# Reading a nanobody interface, swap by swap

One helix glutamine stands out on our target: three side chains of the starting nanobody hydrogen-bond to it. The target is an MmcQ/YjbR family DNA-binding protein from Cytophagales, possibly just one domain of it. Every structure and outcome here comes from a structure prediction model, with no experimental check.

Target: MTNNQFAELVLSFEGVIEHAHFDRRAFKVDKKRIFTTLQESSQTANVRLSIEEQKIFCDYGPSIFPIPNKWGDQGWTTLDLAHLEKHLVLEILTSGYQLVFQK

Starting nanobody: QVQLQESGGGLVQPGGSLRLSCTASESMDNIFNVGWYRQISGKERELVARIILSSGRTDYSDSVKGRFTITRDNTKNTVYLQMNSLKRGDTAVYYCNAFRWSGNKYRNIWGQGTQVTVSS

In silico complex, binder last:
Amino acid sequence: MTNNQFAELVLSFEGVIEHAHFDRRAFKVDKKRIFTTLQESSQTANVRLSIEEQKIFCDYGPSIFPIPNKWGDQGWTTLDLAHLEKHLVLEILTSGYQLVFQK
Amino acid sequence: QVQLQESGGGLVQPGGSLRLSCTASESMDNIFNVGWYRQISGKERELVARIILSSGRTDYSDSVKGRFTITRDNTKNTVYLQMNSLKRGDTAVYYCNAFRWSGNKYRNIWGQGTQVTVSS
Repeated sequence: MTNNQFAELVLSFEGVIEHAHFDRRAFKVDKKRIFTTLQESSQTANVRLSIEEQKIFCDYGPSIFPIPNKWGDQGWTTLDLAHLEKHLVLEILTSGYQLVFQK
Repeated sequence: QVQLQESGGGLVQPGGSLRLSCTASESMDNIFNVGWYRQISGKERELVARIILSSGRTDYSDSVKGRFTITRDNTKNTVYLQMNSLKRGDTAVYYCNAFRWSGNKYRNIWGQGTQVTVSS
């Protein structure tokens, strides 16, 4: 999945807007917290998931893994987009998006 | 717009079973997934079970795994949650959610919720 395909996909979610955040593209629902970011230089995304859903998606393979720090322990998960297909990225983004409305 | 109607909630004893239904007012052709969420009084809403309609793949929270089963019936535009071996901790309002493509956007659609009470 390309950087442009990722950005188009996440922006297709109702109410999602983009903000610049240092060297990343950050995505949020208005009045909610950022739920996903894109680092174009590495072709990686970070998505905040519940701990339960992080376990589910990380079991799919090595291209989905917790950020290796305390943010990962809180559900922040890295996607290696070059090795992921759109349908699986859509599943992960949907999970992160829906989590925004639970809190 | 598509509406979701939950049914099948009620009062049940511990160890009992209930089946929840979530019926869409229109075809589910543009729905990516259907999920059951619950809100335990005083807590945030949490995922219980989800089904990806294109693949049939399912996800379950650890608290319900092996006890609850999500299935679908495309002929009735309906998704079911079979809840077995119910515990007092399963008492909550259960909400159906659909993630649907409409008007060039993916949109969340929520049902009104159905109460499940596990008590002797």

Numbering runs sequentially along each chain rather than following an antibody scheme. Each step makes one or two swaps in the current lead, the best binder so far, and is compared with it. CDR1, CDR2 and CDR3 are the nanobody's binding loops.

## Around the target's Q98

Problem: What does N to Y at position 33, in CDR1, do?

Solution: Computed binding holds level, so the starting design stays. Asparagine only grazes the target's T94 and Q98. Tyrosine rests on T94 and hydrogen-bonds to Q98, but the added contact brings no advantage.

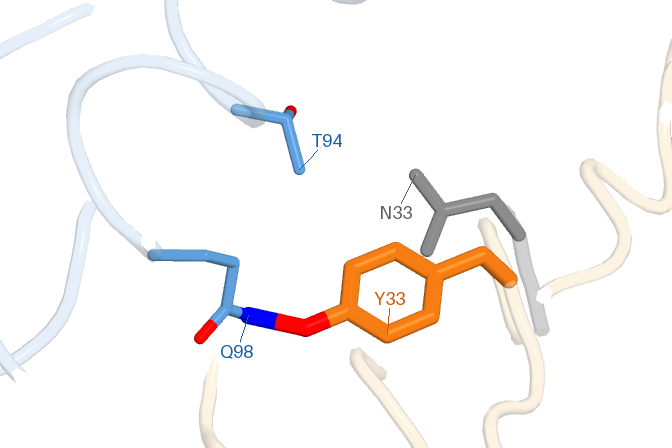
N to Y at position 33 near target T94 and Q98, with the old side chain gray, the new one orange and the target blue. Here and below, any dashes link polar atoms that lie close in one sampled model; only those that persist from model to model count as bonds in the text.

Problem: How do N to K at position 97 and Y to F at position 106, both in CDR3, fare?

Solution: The pair badly underperforms in silico and is dropped. In the lead, N97 hydrogen-bonds to target Q98, while Y106 lies against target F13 and L90 and pairs its backbone with S12 and E14. The variant cannot be placed reliably, and either swap could be responsible.

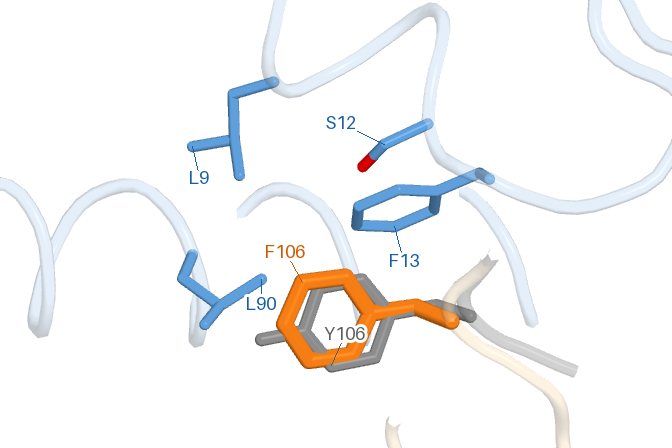
Y to F at position 106, with target L9, S12, F13 and L90.

Problem: What about R to F at position 50 in CDR2, with W to T at position 101 in CDR3?

Solution: Computed binding plunges, and the lead stays. R50 forms a salt bridge with target E53, and W101 leans on target S12. The swaps remove a charge and a large ring together, leaving no trustworthy model to separate their effects.

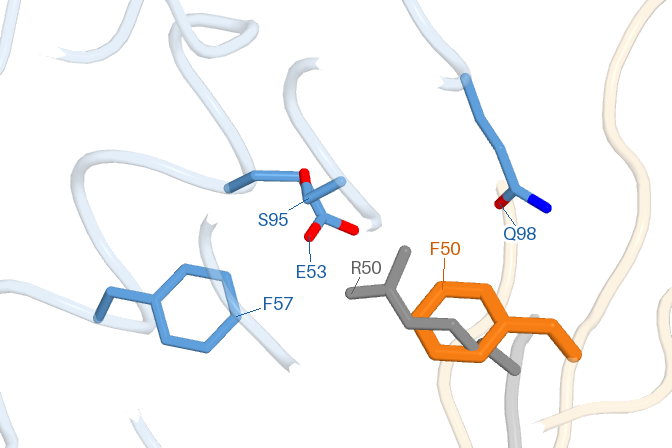
R to F at position 50, with target E53, F57, S95 and Q98.

## The helix faces at I56 and T94

Problem: What follows from D to L at position 59, in CDR2?

Solution: It outperforms in silico and becomes the current lead. Both side chains touch target I56, and the binder's R50 gains a hydrogen bond to Q98. Leucine probably suits that greasy neighbor better, while removing a negative charge from an acidic region.

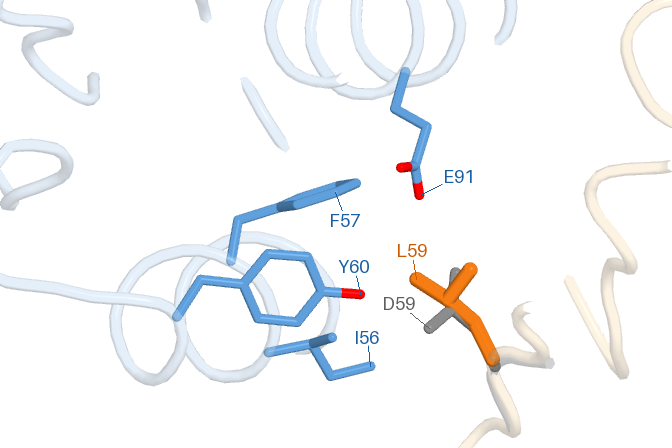
D to L at position 59, with target I56, F57, Y60 and E91.

Problem: How does F to Y at position 99, in CDR3, compare?

Solution: Computed binding goes down steeply, so phenylalanine stays. It nestles against target F13, T94 and Y97, whereas the tyrosine variant finds no dependable pose. The site may lack room or a partner for the extra hydroxyl.

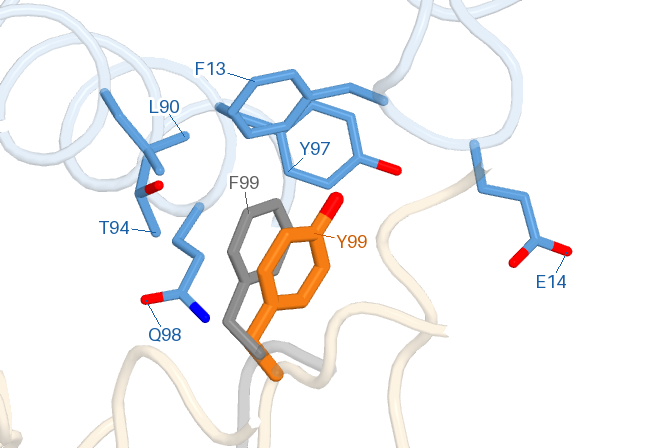
F to Y at position 99, with target F13, T94, Y97 and their neighbors.

Problem: What if N to Y at position 33 accompanies S to D at position 54, in CDR2?

Solution: Computed binding goes up, and both swaps join the lead. Y33 covers target T94 and Q98, which asparagine scarcely reaches, and hydrogen-bonds to Q98. D54 gives up serine's hydrogen bond to target H87 without a steady replacement, and the binder's R50 loses Q98. Tyrosine alone made no difference in an earlier lead, so neither swap can claim the gain.

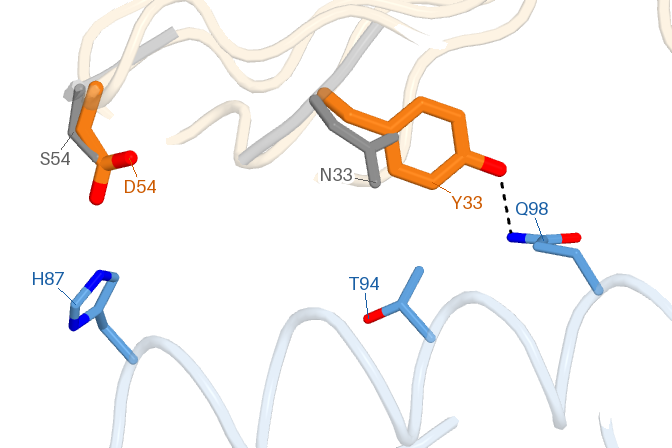
N to Y at position 33 and S to D at position 54, with target H87, T94 and Q98.

Problem: What comes of F to L at position 99 plus N to G at position 108, both in CDR3?

Solution: This variant underperforms in silico and is set aside. Leucine keeps target F13 and T94 but loses Y97, and glycine cannot make asparagine's side-chain hydrogen bond to Q98. Either loss could matter.

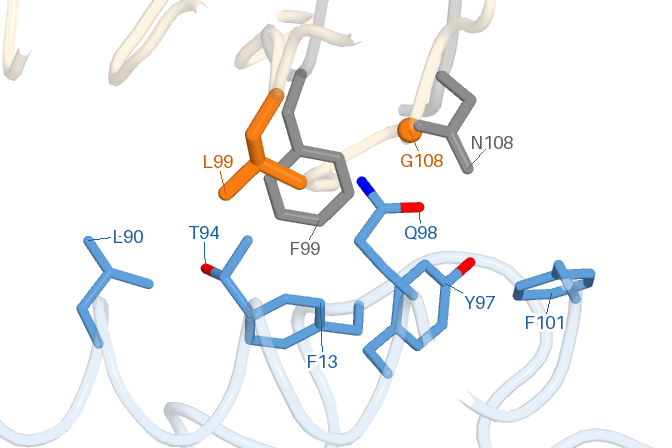
F to L at position 99 and N to G at position 108, with target F13, T94, Y97 and Q98.

## The E14 loop and neighboring helix

Problem: What happens with R to Y at position 107, in CDR3?

Solution: The two designs tie in silico, and arginine remains. Tyrosine still rests against target E14 but forms no salt bridge, suggesting that this charge pair is dispensable.

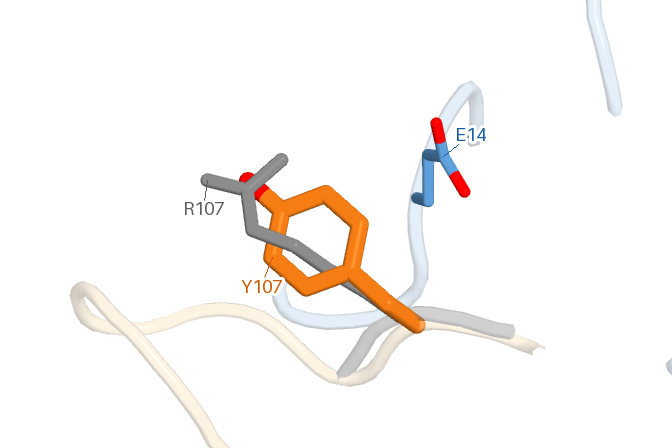
R to Y at position 107, with target E14.

Problem: And F to E at position 32 in CDR1, alongside F to L at position 99?

Solution: Computed binding falls sharply, leaving the lead unchanged. F32 spans target L90, E91 and T94, while glutamate keeps only L90 and may be repelled by E91. Leucine holds target F13 but trades T94 and Y97 for L90. Both swaps may contribute.

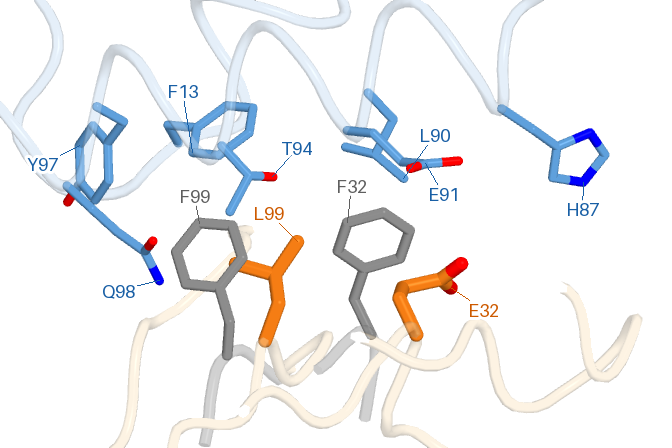
F to E at position 32 and F to L at position 99, with target F13, L90, E91, T94 and Y97.

Problem: Where does Y to S at position 33 take us?

Solution: Computed binding hardly moves, and Y33 stays. Serine just brushes target T94, giving up tyrosine's packing and its hydrogen bond to Q98. Those contacts appear optional, though a new salt bridge from the binder's D62 to target K55 might compensate.

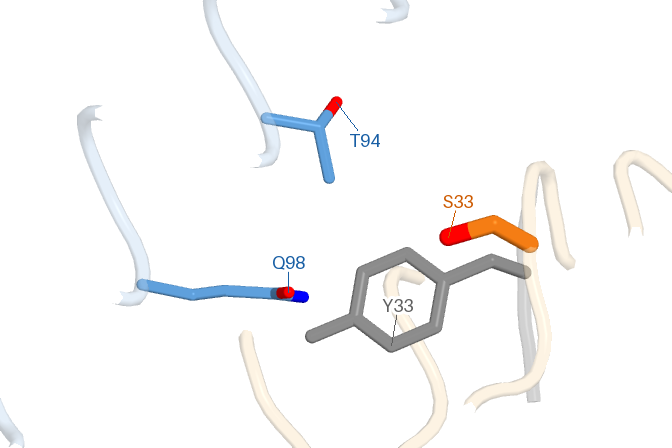
Y to S at position 33, with target T94 and Q98.

## The surface between E53 and E91

Problem: How does L to D at position 59 combine with F to L at position 99?

Solution: The combination underperforms heavily in silico and is discarded. Aspartate keeps target I56, loses E53 and hydrogen-bonds to Y60, but sits near the like-charged E91. L99 again misses target Y97. Repulsion and thinner packing plausibly add up.

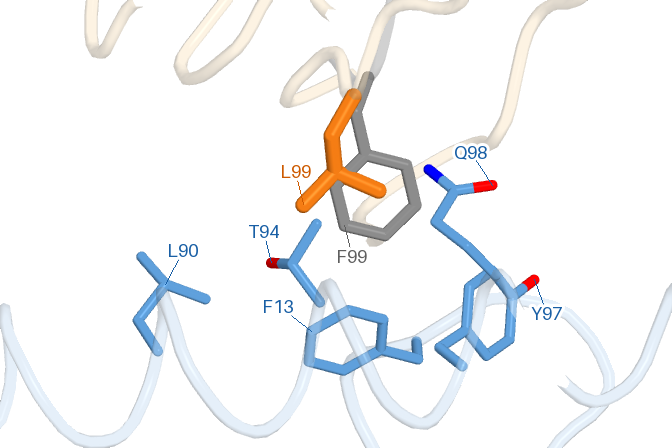
F to L at position 99, with target F13, T94, Y97 and their neighbors.

Problem: What does L to M at position 59 change?

Solution: In silico it is a draw, so leucine carries on. Methionine keeps leucine's contacts with target E53 and I56 and adds F57. Either nonpolar chain seems adequate.

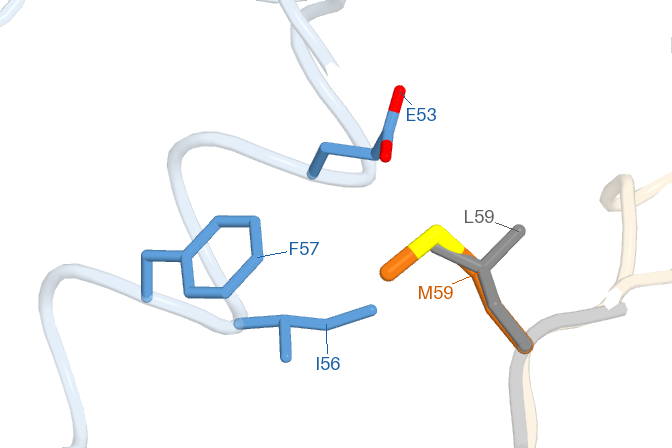
L to M at position 59, with target E53, I56 and F57.

Problem: How does R to Y at position 50 turn out?

Solution: Tyrosine outperforms arginine in silico and enters the lead. Arginine forms a salt bridge with target E53 and a hydrogen bond to S95. Tyrosine instead lies against E91 and hydrogen-bonds to it, while the binder's N97 replaces Y33 in bonding to Q98. A ring tipped with a hydroxyl, which the earlier phenylalanine lacks, may be what suits this spot.

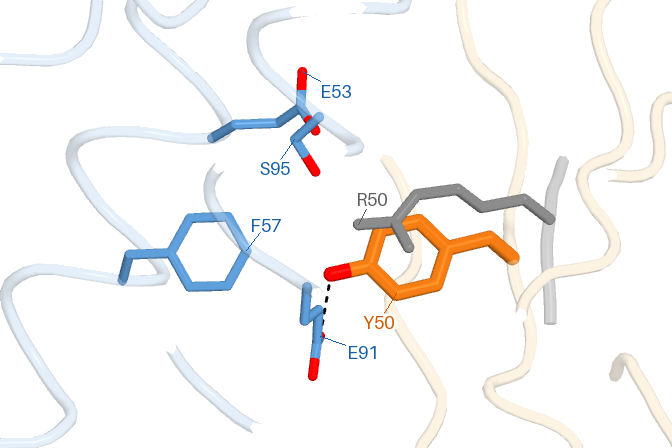
R to Y at position 50, with target E53, F57, E91 and S95.

Problem: What results from F to D at position 32 with L to F at position 59?

Solution: Computed binding goes down, and neither swap is kept. Aspartate only skims target L90, where phenylalanine covers H87, L90 and E91. F59 keeps target I56 but exchanges F57 for E52 and E53, and the binder's Y50 shifts its hydrogen bond from E91 to E53. The blame cannot be divided.

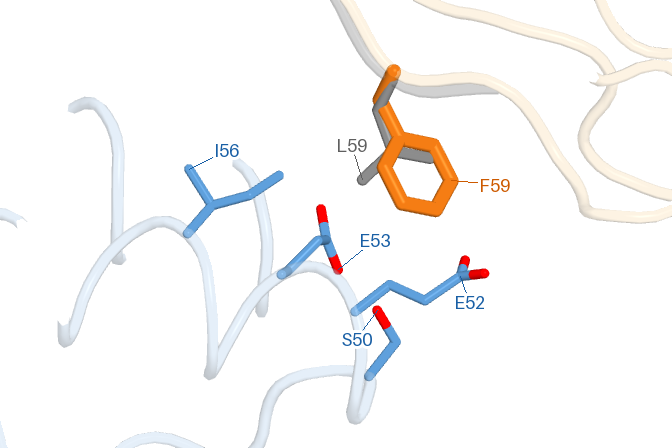
L to F at position 59, with the old binder overlaid on the new pose and target S50, E52, E53 and I56.

## The patch around F13 and Y97

Problem: What is the effect of F to S at position 99?

Solution: Serine underperforms by a wide margin in silico, so the lead stands. Phenylalanine's contacts with target F13, T94 and Y97 dwindle to a faint touch on T94. Serine is probably too small and polar to fill the space.

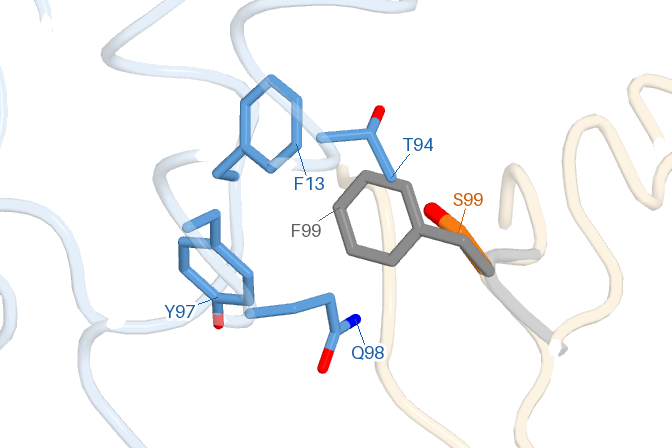
F to S at position 99, with target F13, T94, Y97 and Q98.

Problem: What about Y to Q at position 33 with N to L at position 108?

Solution: Computed binding is essentially unchanged, as is the lead. Q33 hydrogen-bonds to target T94 instead of packing on T94 and Q98. L108 exchanges a hydrogen bond to Q98 for packing against target Y97, Q98 and F101. The trades may simply balance.

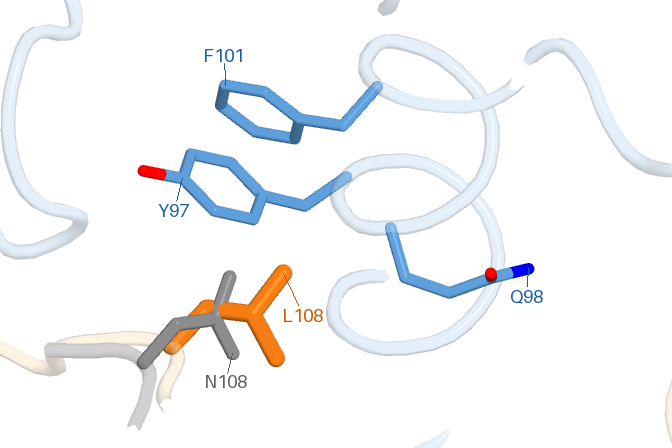
N to L at position 108, with target Y97, Q98 and F101.

Problem: How does Y to Q at position 106 fare?

Solution: Computed binding drops a long way, and tyrosine stays. Glutamine retains target F13 and the backbone pairing with S12, even adding a hydrogen bond there, but loses L90 and the pairing with E14. The binder's F32 also slips off H87 and E91. The ring may brace both loops.

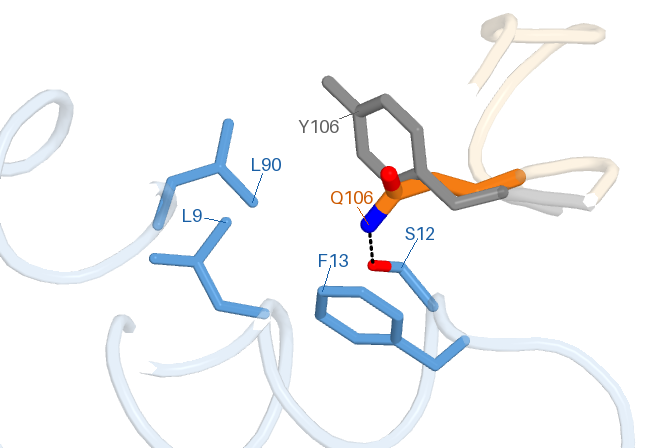
Y to Q at position 106, with target L9, S12, F13 and L90.

## The whole interface

The best design is the lead that gains Y50, and it far outperforms the start in silico. It also carries Y33, D54 and L59. In its confidently modelled complex, D54 does hydrogen-bond to target H87.

Final nanobody: QVQLQESGGGLVQPGGSLRLSCTASESMDNIFYVGWYRQISGKERELVAYIILDSGRTLYSDSVKGRFTITRDNTKNTVYLQMNSLKRGDTAVYYCNAFRWSGNKYRNIWGQGTQVTVSS

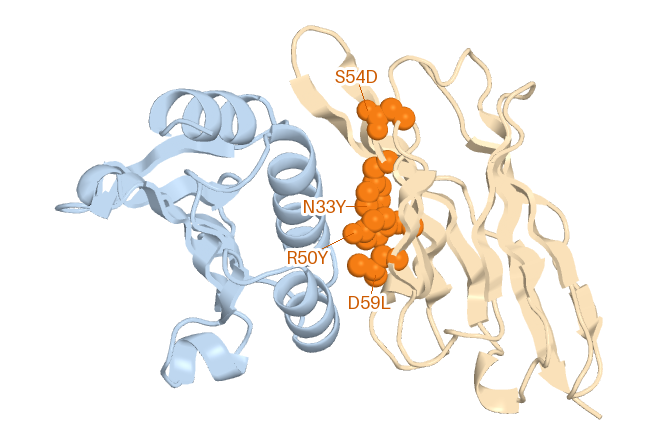
The final complex, with the target pale blue, the binder pale orange and side chains that differ from the start as orange spheres.

So what does this target want? The predictions favor phenylalanine at binder position 99 against target F13, T94 and Y97, and tyrosine at 106 against F13 and L90. They favor leucine or methionine at 59 beside target I56, and tyrosine at 50 facing E91. Phenylalanine at 32 also looks worth keeping, though it is only replaced in paired swaps. Positions 33 and 107 appear forgiving, and 108 may accept leucine.

The predictions argue against tyrosine or serine at 99, glutamine at 106, and acidic side chains at 32 or 59 near the target's glutamates. Leucine at 99 is suspect too, underperforming in every pairing tried.